# Shaping a minibinder against a PaaI family thioesterase

The target is a PaaI family thioesterase from an unclassified Salinisphaera. Its binding site combines an exposed strand edge, a neighbouring helical surface and the loops around them.

Target sequence: MSEVSPADIERMIADNVDLAEGFRFEVLDLADGARVKLHYNDRMLRLGGTISGPVLMMLVDTAMYAAVIAHAEHGQYGVTSHLNIEFLRRPPPAALIAKARLLRVGRRQVTGTVVIHSEGESRPVLHATGGYALFPPVRGA

Starting binder, 66 residues: MKATIELYIPSLNAALAELLREGAEVLNIPSDDVEYRIRVRSEVVGVQDGRYLQRFVIDIESDAEN

Co-folded model of the target and the binder:
């Protein structure tokens, strides 16, 4: 069984996340899942000066992706199956830290939670639950 | 308020990148006073260009009046 490092996962995120232009994701650690930082970028802001919902959702999915590839056999072939997201407060223009925690790692399904905080803040901006379905690679992919 | 977005695309992050570029304001939290929830569901519907193609359904629920 090979181990995937934080640096390996950061490269996979940069290669596979379509919004990587202008956005920088950093894997802080992989204990019990993944902690992923999204560095601040003005392009994250919506009209009105808070970080946009699509950016928050992308960080949720990216943190789950990082946790899944780190902790599930063949996790790199997983796809998002569902997310349930509650927005708890509007995030100010600051870096965001997502903590993904895996609750169950099965052969075909992974279930976990994600909490997002603005960097340096004790109160979360978002809580989510969700899952990844694990599939074999597509032939020729 | 309720809204639904449907997309056929290989990944959630690809869907979100497209929605962000299009300025999909319905995905933005209107205020701190508003309960705001999003539910994403997906299913694999095929294979296209060597990738699984998924149908994503994104449901937005908010207690905002307008």
């Amino acid at each position: 069984m090979s181990e995937v490092s934080p640096a390996d996962i950061e490269r996979m995120i940069a290669d596979n996340v379509d919004l990587a232009e202008g956005f920088r994701f950093e894997v802080l650690d992989l204990a019990d899942g993944a902690r992923v930082k999204l560095h601040y970028n003005d392009r994250m802001l919506r009209l009105g000066g808070t970080i946009s919902g699509p950016v928050l959702m992308m960080l949720v999915d990216t943190a789950m992706y990082a946790a899944v590839i780190a902790h599930a056999e063949h996790g790199q072939y997983g796809v998002t199956s569902h997310l349930n997201i509650e927005f708890l407060r509007r995030p100010p223009p600051a870096a965001l830290i997502a903590k993904a925690r895996l609750l169950r790692v099965g052969r075909r399904q992974v279930t976990g939670t994600v909490v997002i905080h603005s960097e340096g803040e004790s109160r979360p901006v978002l809580h989510a639950t969700g899952g990844y379905a694990l599939f074999p690679p597509v032939r020729g992919a | 308020m309720k809204a639904t977005i449907e997309l056929y695309i290989p990944s959630l992050n690809a869907a979100l990148a497209e929605l962000l570029r299009e300025g999909a304001e319905v995905l933005n939290i209107p205020s701190d006073d508003v309960e705001y929830r999003i539910r994403v569901r997906s299913e694999v519907v095929g294979v296209q260009d060597g990738r699984y193609l998924q149908r994503f359904v994104i449901d937005i629920e908010s207690d905002a009046e307008n």

Structures and outcomes here are all computed, with each variant judged by its predicted interface and none measured.

At the start, the binder's first helix lies against target M57, M58 and D61, its second strand pairs with target S81 to F87, and the loop between them reaches target R46 and R90. Each step alters the parent sequence, meaning the best design so far.

## Step 1: L12->F and G50->W

With L12->F and G50->W, the binder is predicted to bind less tightly. Binder L12 rests on target D61, T80 and L83; phenylalanine gives up T80 and reaches M57. The new tryptophan lies against target G140 and A141, while binder V47 loses target V138. The added bulk may displace existing packing. Neither change is kept.

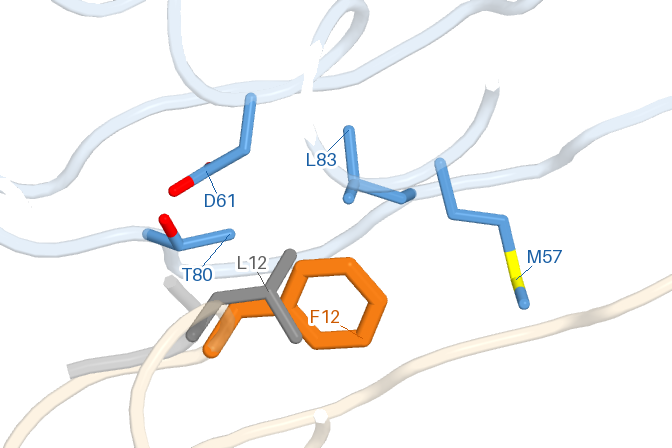
Binder L12->F beside target M57, D61, T80 and L83, with the old side chain gray, the new one orange and target residues blue. The close-ups each come from a single predicted structure, whose polar contacts are dashed; a bond that most other predictions lack is treated as absent in the text.

## Step 2: N13->Y and I29->Y

Given N13->Y and I29->Y, the variant is expected to fall far short of the parent sequence. Binder Y13 still hydrogen-bonds to target T62 but leaves D61, and binder Y29 adds target R89 to its neighbours. Binder L12 loses target L83, however, and binder S42 loses a bond to target S81, suggesting that the rings disturb the fit. Both are dropped.

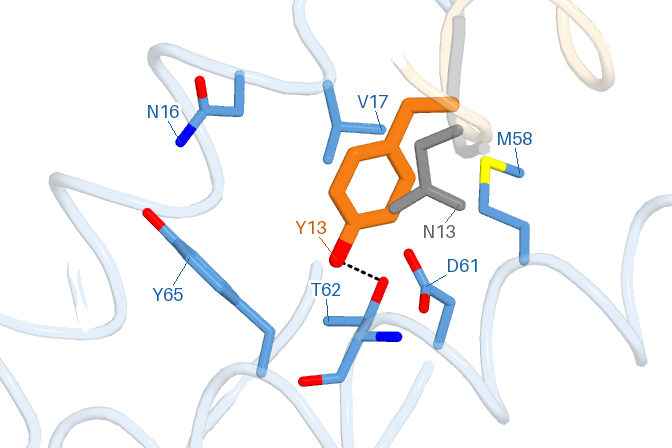
Binder N13->Y among target V17, M58, D61 and T62.

## Step 3: A17->L and L20->Y

The A17->L, L20->Y variant's modelled grip is tighter than before. Binder position 17 shifts from target D18 and L19 to L19 and A20. Tyrosine at 20 retains target F23, P54 and V55, trades L19 for M58, and hydrogen-bonds to the R43 backbone. A ring with a polar tip plausibly suits this greasy patch, though leucine may share the credit. This becomes the parent sequence.

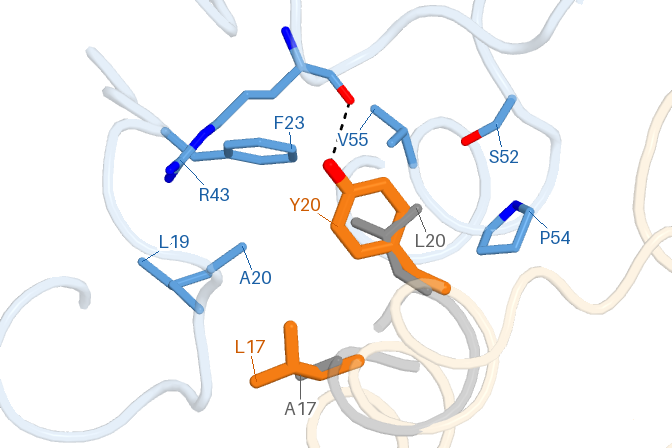
Binder L20->Y and A17->L near target L19, A20, F23, R43, P54 and V55.

## Step 4: Y36->P and S42->Q

For Y36->P and S42->Q, the prediction is much worse binding. Both positions keep their modelled strand pairing, with target F87 and S81 respectively, but glutamine loses serine's additional bond to the S81 backbone. Proline lacks an amide hydrogen and may also strain the start of the strand. The parent sequence stands.

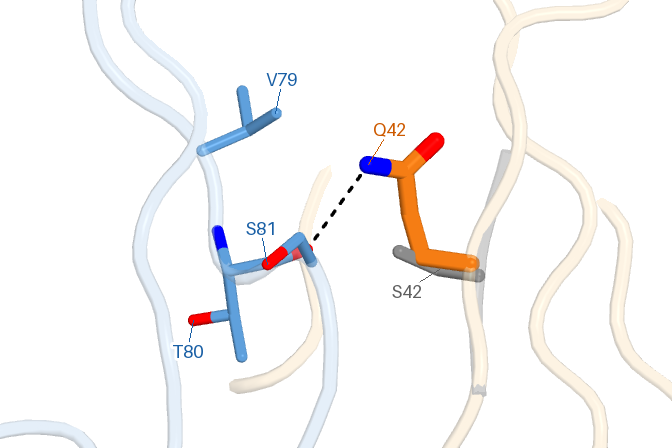
Binder S42->Q beside target V79, T80 and S81.

## Step 5: N28->L and I38->L

With N28->L and I38->L, predicted binding weakens sharply. Binder N28 touches target R46 and S52 and hydrogen-bonds to the G53 backbone; leucine abandons all of these for target F87. Binder position 38 meanwhile exchanges packing on target F87 for I85. Losing the loop's polar anchor is a plausible cost, and the pair is discarded.

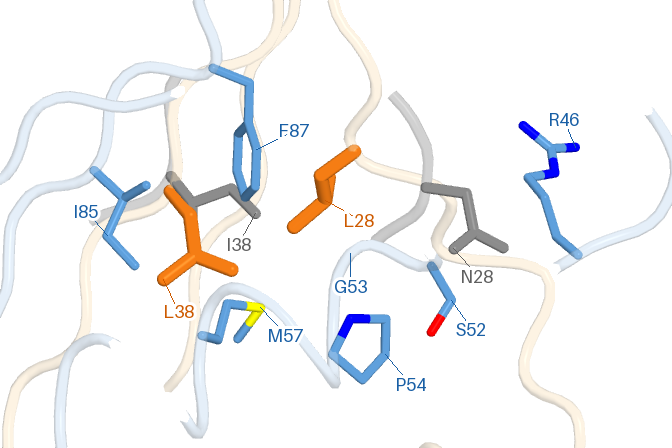
Binder I38->L and N28->L with target R46, S52, G53, M57, I85 and F87.

## Step 6: N13->Q and N28->D

Given N13->Q and N28->D, the variant is expected to roughly equal the parent sequence. Binder Q13 hydrogen-bonds to target M58, D61 and T62 but leaves V17 and D18. Binder D28 preserves the bond to target G53 and adds a salt bridge to R46. Elsewhere, binder S11 and A14 lose target D18, so gains and losses may cancel. The parent sequence stays.

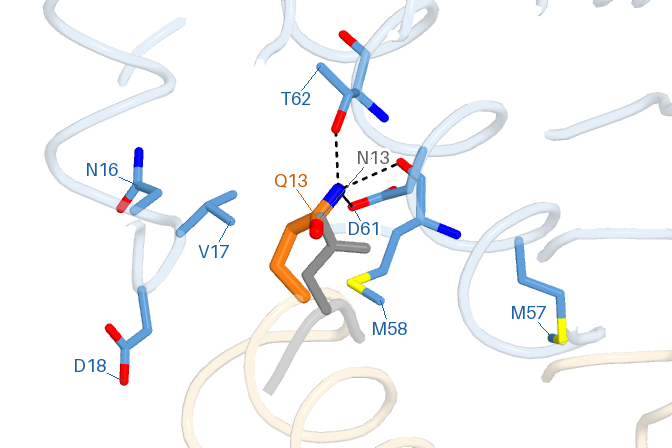
Binder N13->Q among target V17, D18, M58, D61 and T62.

## Step 7: L17->F and S42->V

The L17->F, S42->V variant's computed grip is far looser. Phenylalanine moves off target L19 and A20 onto D18, E21 and M58, and binder Y20 loses target M58. Valine keeps the strand pairing but has no hydroxyl to replace serine's bonds to the target T80 and S81 backbone. Either could be costly, and neither is retained.

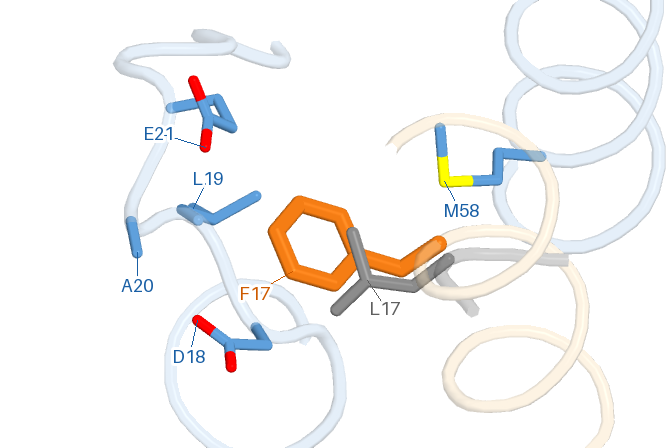
Binder L17->F near target D18, L19, A20, E21 and M58.

## Step 8: I9->A and R39->P

For I9->A and R39->P, the forecast is better binding. Binder position 9 has no consistent target contact in either form, and position 39 only grazes target L83 and N84. Binder L27 newly reaches target M57, but the contacts do not really explain the gain. Both changes enter the parent sequence.

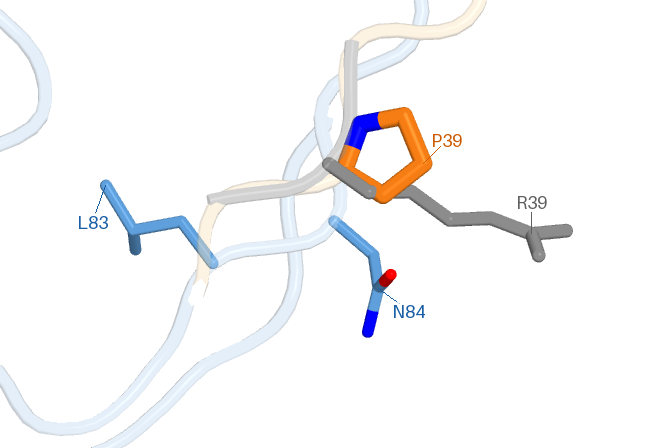
Binder R39->P beside target L83 and N84.

## Step 9: L16->R and R37->Q

With L16->R and R37->Q, the binder is predicted to bind far less tightly. In the parent sequence, L16 sits on target M57 and M58, and R37 lies against target E86. The variant cannot be placed reliably, so its contacts are unknown. Burying a charge between methionines would be unfavourable, which may be the cause. Both changes are dropped.

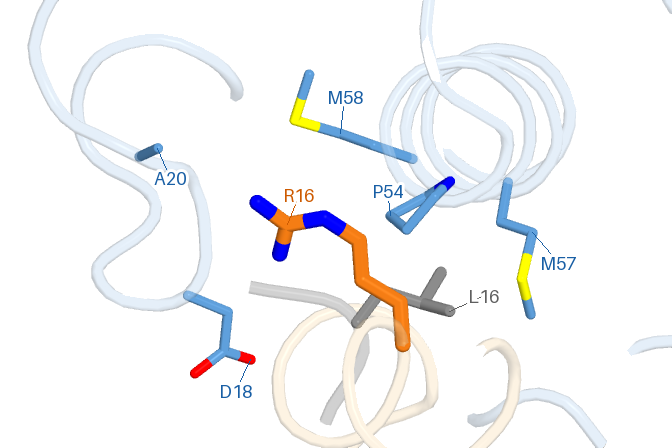
Binder L16->R with target P54, M57 and M58.

## Step 10: L27->S and I38->M

Given L27->S and I38->M, expected binding falls well below that of the parent sequence. Methionine keeps isoleucine's contacts, including target M57 and F87. Serine loses leucine's hold on target P54 and M57, and neighbouring binder N28 lets go of target R46, S52 and G53. Binder L27 may therefore hold this loop in place. The pair is set aside.

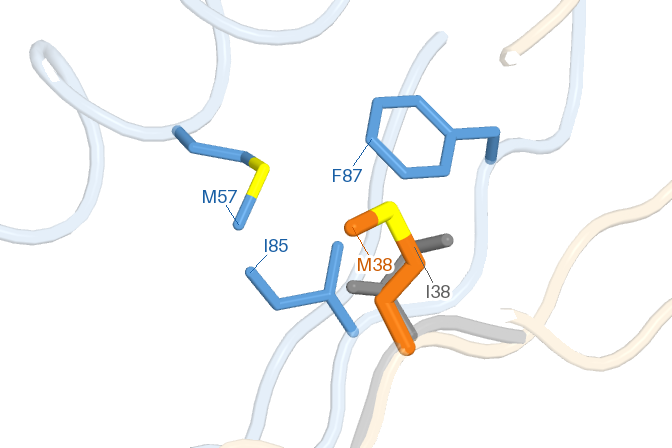
Binder I38->M against target M57, I85 and F87.

## Step 11: Y20->W and D32->L

The Y20->W, D32->L variant's predicted grip is looser than before. Tryptophan covers tyrosine's patch, adding target P54, but forms no hydrogen bond to the R43 backbone. Leucine likewise loses aspartate's bond to the target R90 backbone. Extra hydrophobic surface apparently fails to repay these polar losses, and the parent sequence stands.

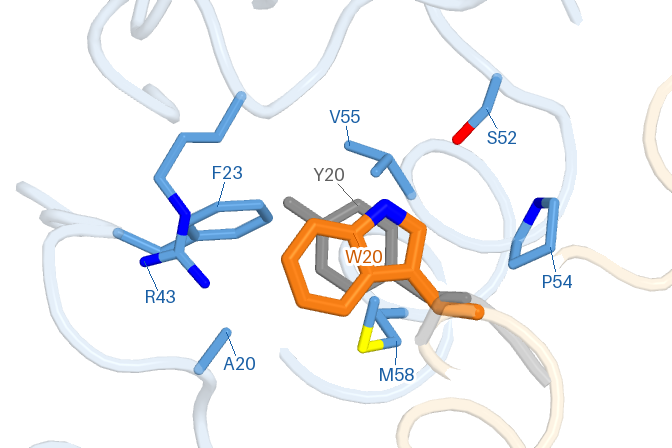
Binder Y20->W among target A20, F23, R43, P54, V55 and M58.

## Step 12: L17->Y and L19->F

L17->Y with L19->F likely means much worse binding, as modelled. Binder Y17 touches target L19 and A20 just as leucine does, and binder F19 firms up a marginal contact with target P54. Binder N13 loses target D18, but so small a difference leaves the drop largely unexplained. Neither change is kept.

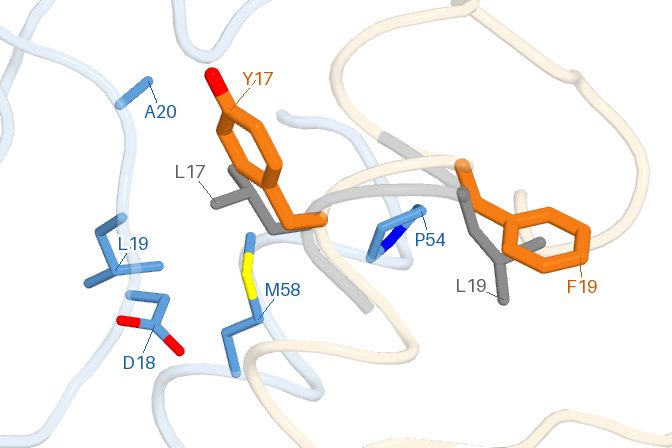
Binder L17->Y and L19->F near target L19, A20 and P54.

## Step 13: L16->Y and I58->L

With L16->Y and I58->L, computed binding is much weaker. Tyrosine still meets target M57 and M58, and binder position 58 still only brushes target M57. Yet binder L12 loses target L83 and binder L27 loses target M57, as though the larger ring pushes nearby residues away. The parent sequence is unchanged.

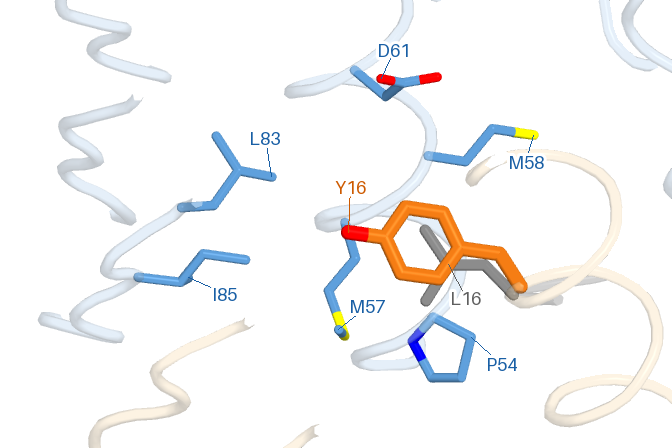
Binder L16->Y beside target M57, M58, D61 and L83.

## Step 14: N13->L and L17->M

Given N13->L and L17->M, the variant is expected to trail the parent sequence. Binder M17 extends its reach to target V17, F23 and M58, but binder L13 cannot make asparagine's hydrogen bond to target T62. Target D18 also loses binder S11, A14 and R51 while gaining binder R21. The rearranged polar network may outweigh the added packing, and both changes are dropped.

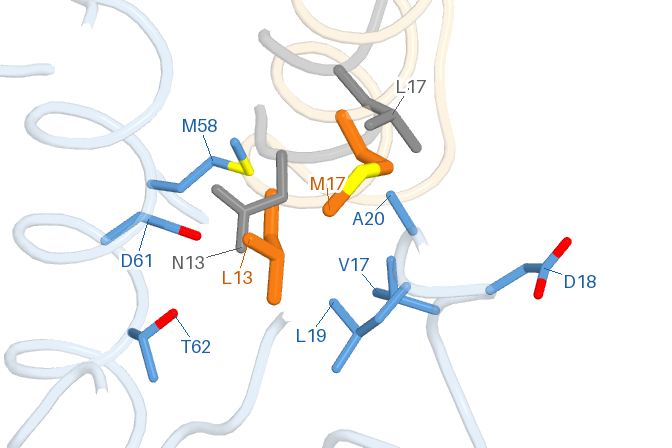
Binder N13->L and L17->M with target V17, D18, L19, A20, M58 and T62.

## Step 15: Y20->I and Y52->Q

The Y20->I, Y52->Q variant's modelled grip is far looser. Isoleucine touches only target P54 and V55, giving up A20, F23, M58 and the bond to R43. Glutamine scarcely reaches target V79 and F135, where binder Y52 rests. Removing both rings probably leaves these surfaces poorly covered, so the tyrosines stay.

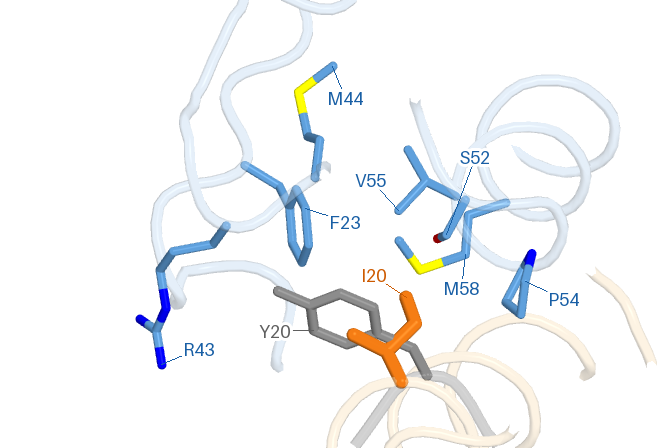
Binder Y20->I near target F23, R43, P54, V55 and M58.

## Step 16: N28->H and R37->Y

For N28->H and R37->Y, the prediction is worse binding. Histidine keeps target R46 but loses S52 and the bond to G53, which now pairs with the backbone of binder L27. Tyrosine touches target E86 and hydrogen-bonds to N84, but removes a positive charge beside that glutamate. Either loss may matter, and the pair is discarded.

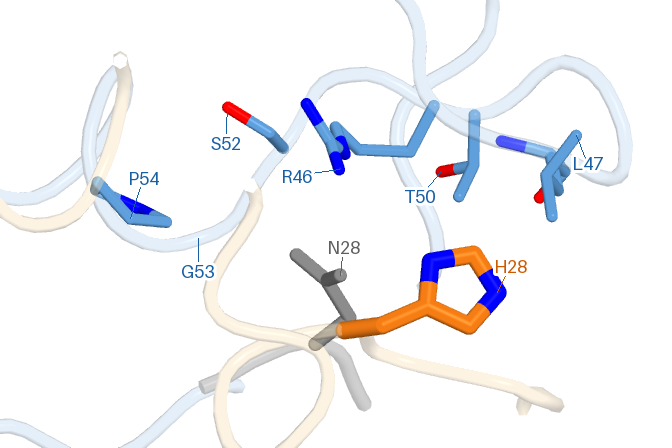
Binder N28->H beside target R46, S52 and G53.

## Step 17: E25->L and R37->N

With E25->L and R37->N, predicted binding drops steeply. Leucine trades glutamate's salt bridge with target R46 for packing on P54 and M57. The short asparagine hydrogen-bonds to target N84 but no longer reaches E86. Each change removes a charge complementary to the target, a plausible reason for the loss. The parent sequence stands.

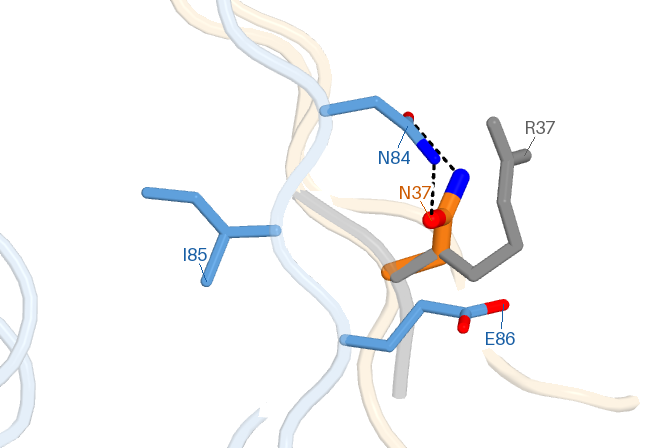
Binder R37->N beside target N84, I85 and E86.

## Step 18: I29->K and Y36->L

Given I29->K and Y36->L, the variant is expected to surpass the parent sequence. Lysine keeps isoleucine's contacts with target F87 and R90, adds L88 and R89, and hydrogen-bonds to the F87 backbone. Leucine preserves tyrosine's packing and strand pairing with target F87. Lysine's long chain and polar tip may explain the gain, though the changes are not separated. Both are kept.

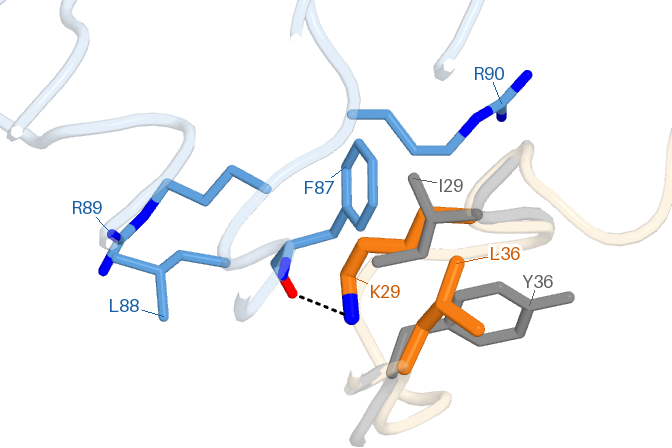
Binder I29->K and Y36->L against target F87, L88, R89 and R90.

## The resulting design

The best design carries I9->A, A17->L, L20->Y, I29->K, Y36->L and R39->P. Its interface is modelled with confidence, and its predicted binding is far better than at the start.

Final sequence: MKATIELYAPSLNAALLELYREGAEVLNKPSDDVELRIPVRSEVVGVQDGRYLQRFVIDIESDAEN

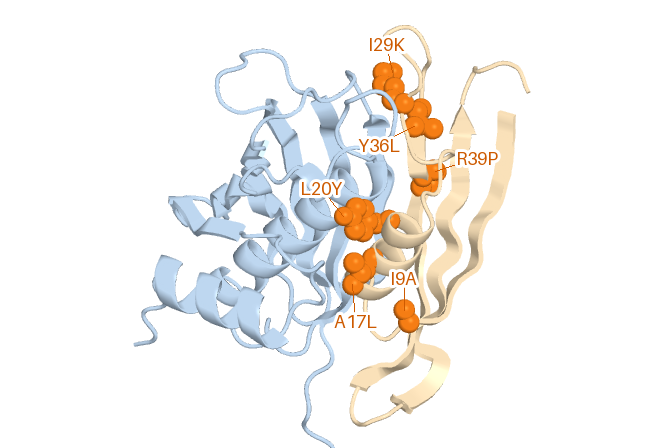
The final complex, with the target pale blue, the binder pale orange and side chains that differ from the start as orange spheres.

## What this target wants

Because the changes come in pairs, single-position preferences are inferences. The predictions favor a binder strand paired with target S81 to F87 through positions 36, 38, 40 and 42, with isoleucine at 38 and a small hydroxyl at 42. On the binder helix, they favor leucines at 12, 16 and 17, a polar amide at 13 facing target T62, and tyrosine at 20 to cover the patch around target F23 while bonding to R43.

In the binder loop, they favor L27 on target P54 and M57, E25 opposite target R46, asparagine or aspartate at 28 for target G53, and K29 and D32 along target F87 to R90. Binder R37 beside target E86 and Y52 on target F135 are also worth keeping.

The predictions argue against aromatic rings at binder positions 12, 13, 16 and 17, a charge at 16, and trading hydrogen bonds or salt bridges for hydrophobic bulk.